Designing a minibinder against an anticodon-binding domain

Our starting design is a 63-residue minibinder that rests a loop and a helix against its target, an aminoacyl-tRNA synthetase class I anticodon-binding domain-containing protein from Thermoleophilia. Every structure and outcome here is computed, and none comes from an assay.

The target: MDSDAPVRLARAREALAGVEPFDGDHVEAVLRTLPDELGVKGKQVFQPIRVAISGGTVSPGIFESLAALGRDESLARIDAALERAGSSAGATRGDA

The starting binder: DEEYYENEFSRKDILEELKKLMPGAEEIEKMGLSFSELIKVYLIAVKFPGYSAFQILIYYLKN

In silico complex, binder last:
């Protein structure tokens, strides 16, 4: 991911927090506004979210995944990813 | 410009990933879960690496 991925993930977190109802259609509608808002391509918004909720850049469908998790779990995973990005700025990621 | 499709698992992909994530993944396949249900099981499994299919299923059924 590029160096701005945590910034875009944080913005997505804000957007997702306000989605009601938290289903695939409403989640998709909100998230699809973000690429234009941020001046980036869609995958630059969606890939960080995908990594946050699934651990990889290849995963099940992102909107279906968020809906399946529900708001609280989705935000919790995004928050954990943001904490790792902040705390791992100078740390090791020794997955070998 | 929604390019996220390029990075999405099919049903077969999810089952292959579950075999990597947990002992007993065959039990998940035998349940005949819908695609949406498989997605949820997968997302639980990635949160709890090393947990067995039985443990993941208990969590899934409670949530």
């Amino acid at each position: 991911m590029d160096s701005d991925a945590p910034v875009r993930l944080a913005r997505a977190r804000e957007a997702l927090a306000g989605v009601e109802p938290f289903d695939g259609d409403h989640v998709e509608a909100v998230l699809r506004t973000l690429p234009d808002e941020l001046g980036v391509k869609g995958k630059q918004v969606f890939q960080p979210i995908r990594v946050a909720i699934s651990g990889g850049t290849v995963s099940p469908g992102i909107f279906e995944s968020l809906a399946a998790l529900g708001r609280d779990e989705s935000l919790a995973r995004i928050d954990a990813a943001l904490e790792r990005a902040g705390s791992s700025a100078g740390a090791t990621r020794g997955d070998a | 410009d929604e390019e996220y499709y390029e990075n999405e698992f099919s049903r077969k992909d999810i089952l292959e990933e579950l075999k990597k994530l947990m002992p007993g993944a065959e039990e998940i396949e035998k349940m005949g879960l819908s695609f949406s249900e498989l997605i949820k099981v997968y997302l639980i499994a990635v949160k709890f690496p090393g947990y067995s299919a039985f443990q993941i299923l208990i969590y899934y059924l409670k949530n």

The binder's loop runs beside the target's V58–G61 loop, with binder N7 and F9 making backbone hydrogen bonds to target S59. Binder F9, I14, I39 and Y42 gather around target P60. Along the binder's fourth helix, L43 and V46 meet target S54, and K47 forms a salt bridge with target E73. Each mutant is built from, and compared with, the best design so far, the incumbent.

How would L15E and F35M change engagement with the target? Both sit in binder helices, L15 making no lasting contact and F35 grazing target E64. Predicted engagement strengthens, and both mutations are kept. Neither new residue holds the target, so contacts do not explain the gain.

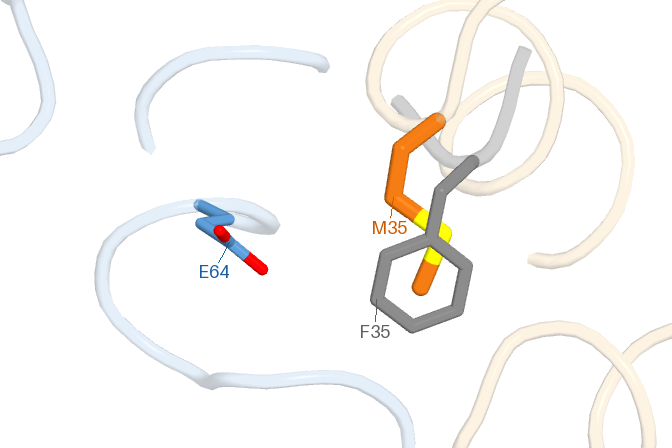
F35M beside target E64, with the old side chain gray, the new one orange and the target blue. Throughout, dashed lines are the polar contacts of just the one model drawn; the description keeps to bonds found in a majority of the models.

Binder loop residue E8 lies against target P60 and G61, while I44, in the fourth helix, brushes target R77. Is E8D with I44V an upgrade or a downgrade? A predicted downgrade. D8 gains a salt bridge to target R50 and binder Y5 a hydrogen bond to target R32, but V44 loses touch. New polar contacts evidently do not guarantee a better design.

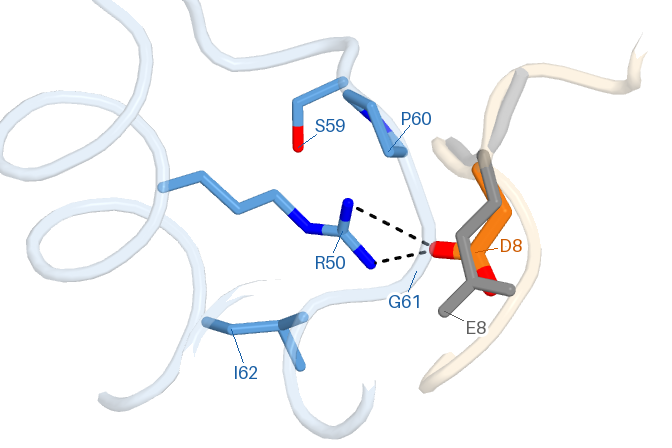
E8D with target R50 and S59 through I62.

Would ordering I44V with I58K give us a better binder? The first trims the residue near target R77, and the second changes a fifth-helix position off the interface. No, a worse one is predicted. V44 still skims R77, and K58 finds no partner. Valine favors helices less than isoleucine does, which might matter, but either mutation could be responsible.

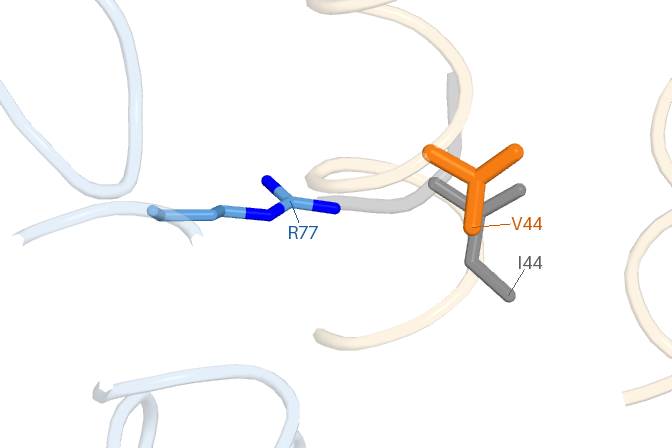
I44V beside target R77.

Binder D1, at the chain's tip, grazes target R32, and I14, in the second helix, leans on target P60. What do D1W and I14G do to the interaction? They loosen it greatly in the prediction, and the binder cannot be placed reliably. Glycine plausibly uncovers P60 and destabilizes the helix, though the tryptophan may contribute.

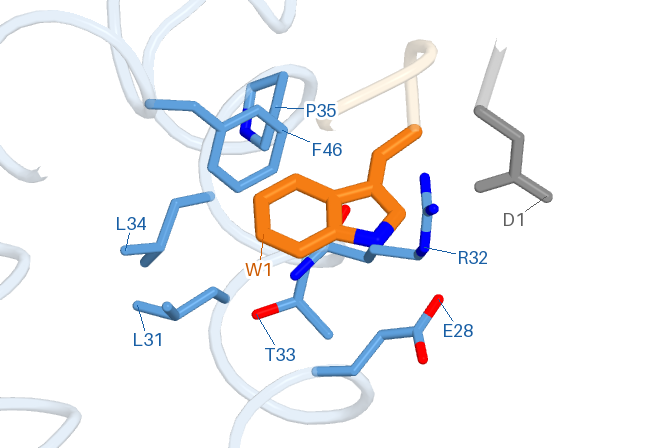
D1W laid onto the incumbent's pose, near target E28, R32, P35 and F46.

Do S36R and I39A make the binder stickier? Both are in its fourth helix, where S36 just reaches target A68 and I39 presses on target P60 and S65. No, less sticky, by prediction. R36 meets target E64 and binder N7 gains a hydrogen bond to the backbone of target T57, but A39 keeps only P60. Alanine probably underfills the space.

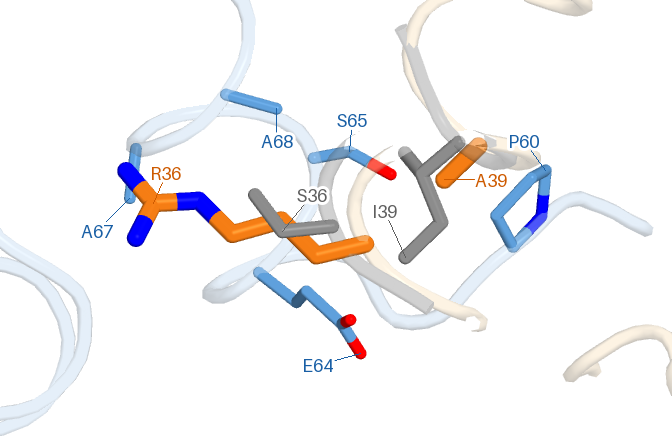
I39A and S36R among target P60, E64, S65 and A68.

In the binder's loop, E8 touches target P60 and G61, while F9 covers target V58 through P60 and bonds to S59. How would E8Y and F9E change engagement? Modelled engagement weakens. Y8 takes over F9's contacts, backbone bond included, and E9 has no steady partner. The loop seems to slip by a residue, suggesting that this patch prefers a ring or other nonpolar group to a carboxylate.

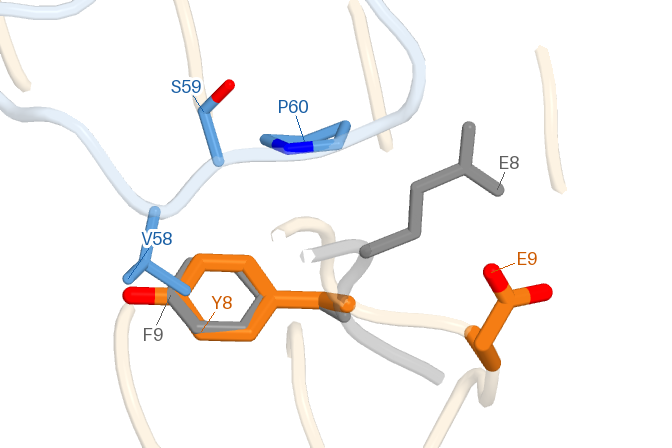
E8Y and F9E at target V58, S59 and P60, with the old binder laid onto the new pose.

Is I14V with I44R an upgrade or a downgrade, given that binder I14 rests on target P60 and I44 skims target R77? A large predicted downgrade. Both contacts survive, so they offer little explanation. Valine may cover the proline less fully, or the new arginine may be repelled by R77.

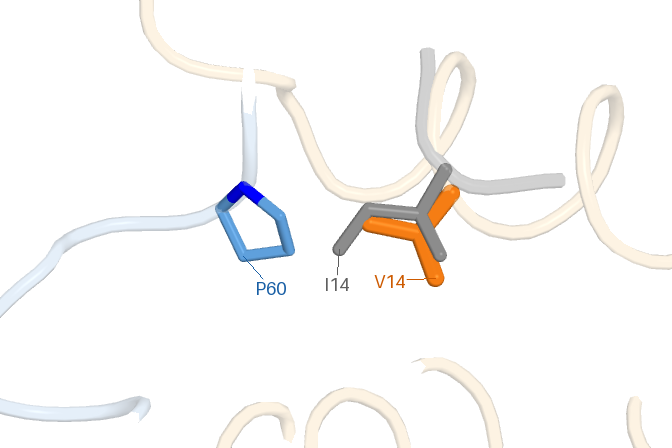
I14V beside target P60.

Now take E3F, E8D, D13E and P23S. Binder E3, in the first helix, touches target K43, E8 touches target P60 and G61, and the others lie off the interface. Would ordering this mutant give us a better binder? Yes, a better one is predicted, and all four mutations enter the incumbent. F3 lets go of K43, E13 and S23 stay clear, and D8 keeps G61 while forming a salt bridge with target R50. The shorter acid may suit that arginine, though the same bridge did not rescue E8D with I44V, and the credit cannot be divided.

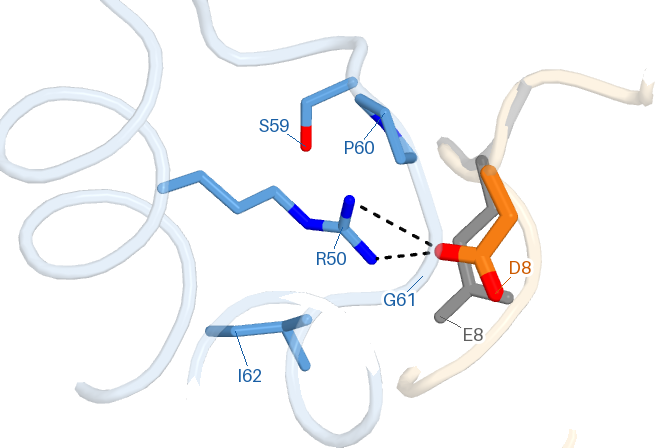
E8D with target R50, S59, P60, G61 and I62.

Binder Y4 now lies on target R32 and F46. Binder Y4, N7 and D8 all engage target R50, N7 also bonds to target S59, and I39 sits against target P60, E64 and S65. What do Y4N, N7H, D8L and I39Y do to the interaction? They loosen it severely in the prediction, leaving no trustworthy arrangement. Leucine cannot make the salt bridge, asparagine lacks Y4's ring, and tyrosine may crowd position 39; any of these could contribute.

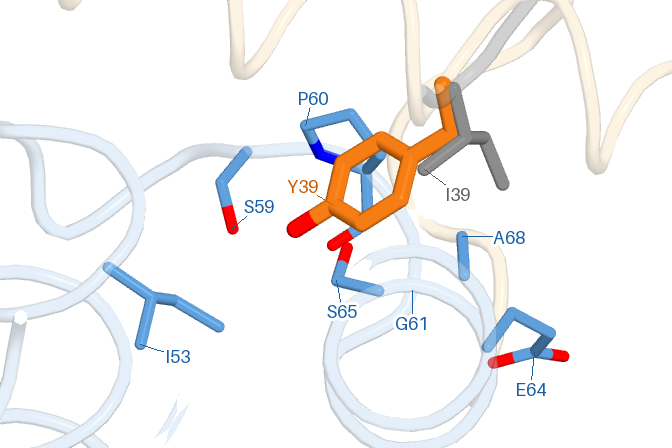
I39Y laid onto the incumbent's pose, near target I53, P60, E64 and S65.

Do F9L and I44V make the binder stickier? They shrink the side chains lying along target V58 through P60 and beside target R77. No, it is predicted to be less sticky. Both new residues keep the old contacts, although binder N7 loses its backbone hydrogen bond to target R50. I44V has now fared poorly with three different partners, which casts suspicion on it without isolating it.

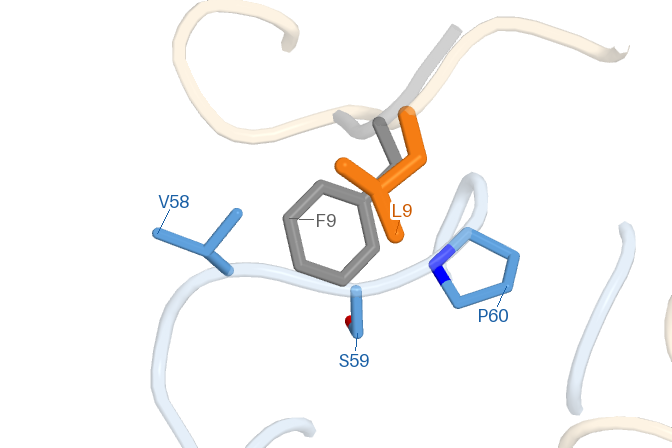
F9L against target V58, S59 and P60.

How would I28V and Q55E change engagement? These positions, in the binder's third and fifth helices, have no regular contact with the target. Predicted engagement is essentially unchanged, and the incumbent stays. The replacements also remain clear, and the fold presumably tolerates them.

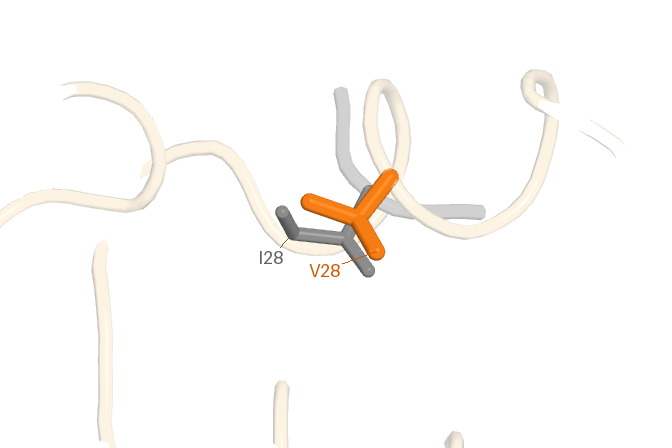
I28V, with no target residue near enough to draw.

Binder Y4 rests on target R32 and F46 and bonds through its backbone to target R50, while binder K40 meets target A68. Is Y4F with K40F an upgrade or a downgrade? A computed downgrade. F40 keeps A68 and binder N7 gains a bond to the backbone of target T57, but F4 retains only F46. The tyrosine hydroxyl may help seat the first helix, although K40F could share the blame.

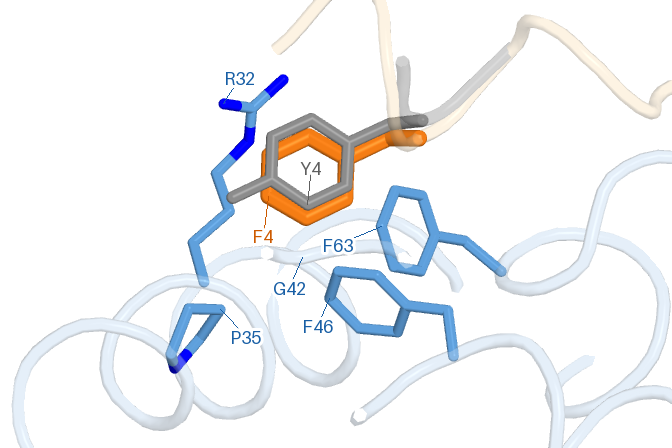
Y4F among target R32, P35, G42, F46 and F63.

Would ordering D1S, Y5M, D8Q and F9D give us a better binder? Binder D1 and D8 form salt bridges with target R32 and R50, respectively, Y5 touches target F63, and F9 covers the target loop. No, a far worse one is predicted. The binder shifts, all four positions disengage, and Y4 and N7 lose contacts too. Removing salt bridges while putting charge on a largely nonpolar patch probably unseats this whole segment.

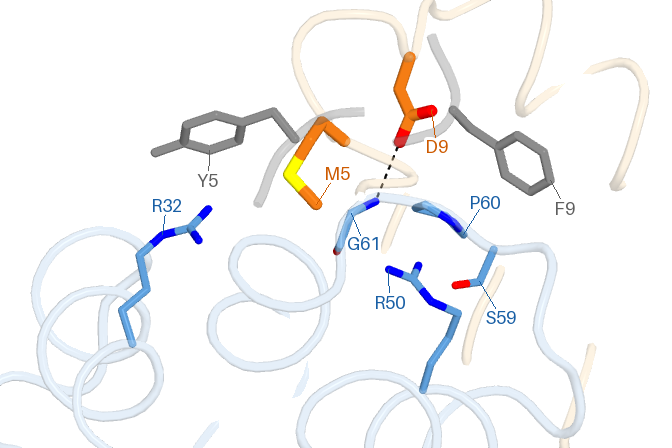
F9D and Y5M near target R32, R50 and S59 through G61, with the old binder laid onto the new pose.

What do F9L and F48K do to the interaction? Binder F9 lies along target V58 through P60, whereas F48 occupies a loop off the interface. Nothing notable in the prediction, so the incumbent stays. L9 preserves F9's contacts and K48 makes none. Binder N7 loses its bond to target R50, and binder K47 loses both its salt bridge to target E73 and its closeness to positively charged target R77. Lost attraction and relieved repulsion may roughly cancel.

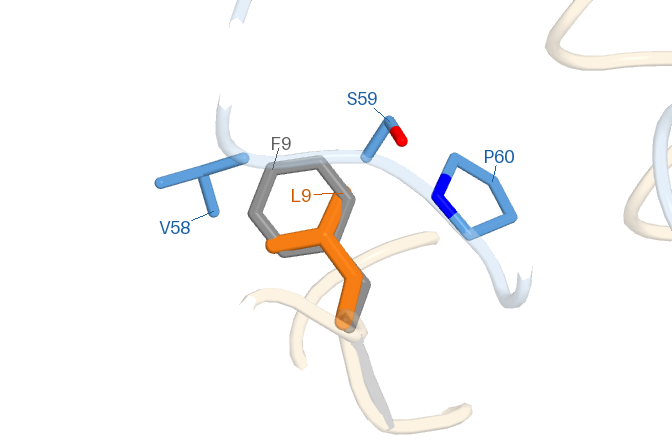
F9L beside target V58 through P60.

Do Y4G, I14Y, I39F and I44W make the binder stickier? Binder Y4 holds target R32, F46 and R50, I14 and I39 share target P60, I39 also meets target E64 and S65, and I44 brushes target R77. No, it is predicted to be far less sticky, with no dependable placement on the target. Glycine strips away Y4's ring, and three larger aromatic side chains may overcrowd the helical face, but their effects cannot be separated.

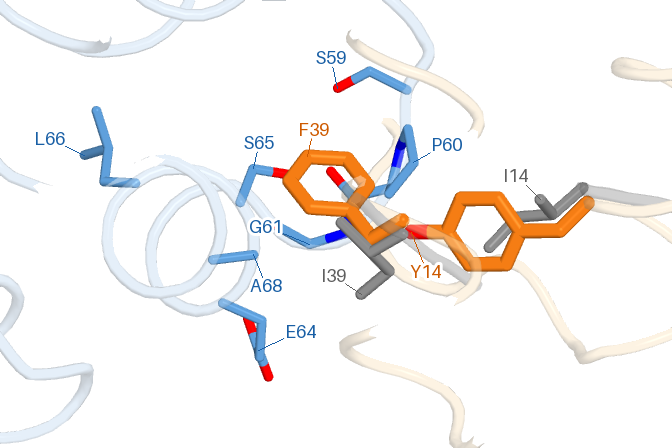
I39F and I14Y laid onto the incumbent's pose, near target P60, E64 and S65.

How would F3E, N7D, M35L and F48Y change engagement? Of these binder positions, only N7 steadily holds the target, at R50 and S59. Engagement is expected to weaken. Yet D7 keeps those bonds and adds target V58, E3 bonds to the backbone of target G42, and L35 and Y48 stay clear. The contacts leave this loss unexplained.

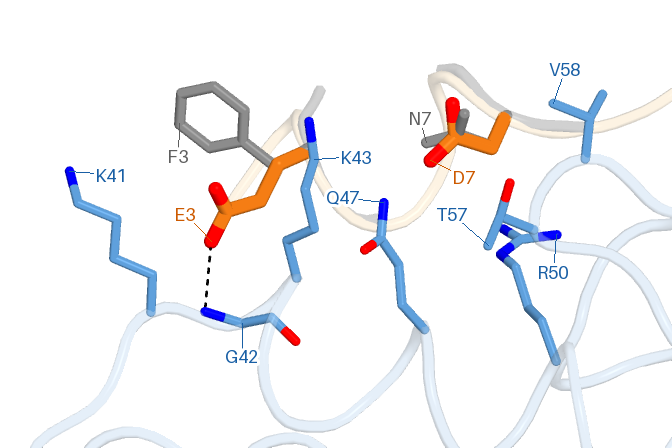
N7D and F3E near target G42, K43, R50 and V58.

Is E2P with F9L an upgrade or a downgrade? Binder E2 sits free of the target at the start of the first helix, and F9 covers target V58 through P60. A predicted upgrade, and both mutations are kept. P2 makes no contact, L9 holds what F9 held, and binder N7 again loses its bond to target R50. Since F9L brought no gain with other partners, proline may be helping by stiffening the helix's start, though it is not tested alone.

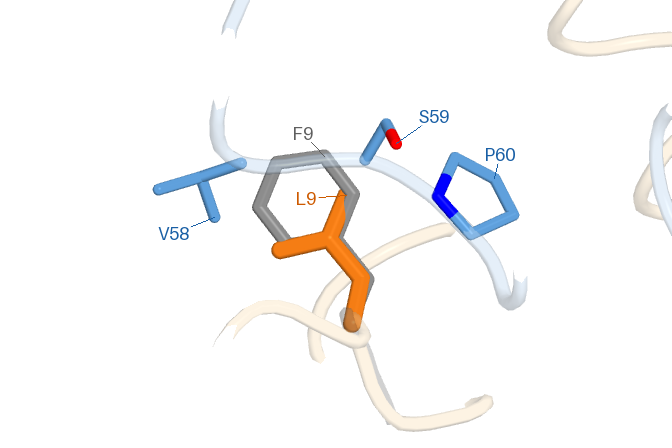
F9L alongside target V58, S59 and P60.

Binder Y51, in a loop, and Y59, in the fifth helix, have no lasting target contact. Would ordering Y51L with Y59K give us a better binder? Yes, a better one is predicted, and both mutations are carried forward. Neither replacement engages the target, so any explanation, such as a better-settled fold, is conjecture.

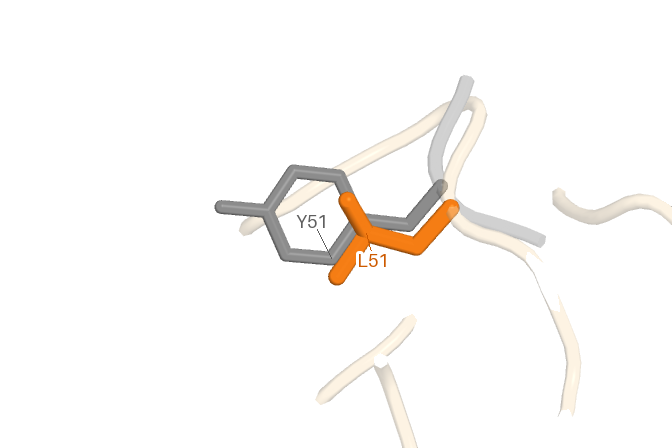
Y51L, with no target residue near enough to draw.

That mutant is the best overall, and is predicted to bind far better than the start. It carries E2P, E3F, E8D, F9L, D13E, L15E, P23S, F35M, Y51L and Y59K.

Its sequence: DPFYYENDLSRKEIEEELKKLMSGAEEIEKMGLSMSELIKVYLIAVKFPGLSAFQILIKYLKN

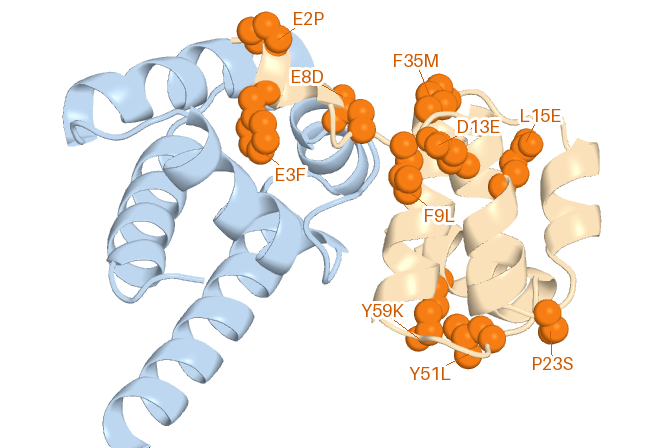
The final complex, with the target pale blue, the binder pale orange and side chains that differ from the start as orange spheres.

So what does this target want? The predictions favor a binder loop whose backbone pairs with target S59 at positions 7 and 9, and nonpolar cover around target P60: leucine or phenylalanine at 9, isoleucine at 14 and 39, and the ring of Y42. They favor tyrosine at binder position 4, against target R32 and F46, and aspartate at 8, facing target R50. In the final model, binder F3 also touches target K43. Binder L43 and V46 supply nonpolar bulk near target S54, and K47 pairs with target E73, though these three, like Y42, are never varied.

The predictions disfavor mutants with an acid at binder position 9, smaller or aromatic residues at 14 or 39, or replacements for Y4 or the lightly touching I44. Because mutations always arrive together, these are patterns and not isolated effects. Several gains involve positions off the interface, so the predictions favor attention to the binder's own fold as well as to its contacts.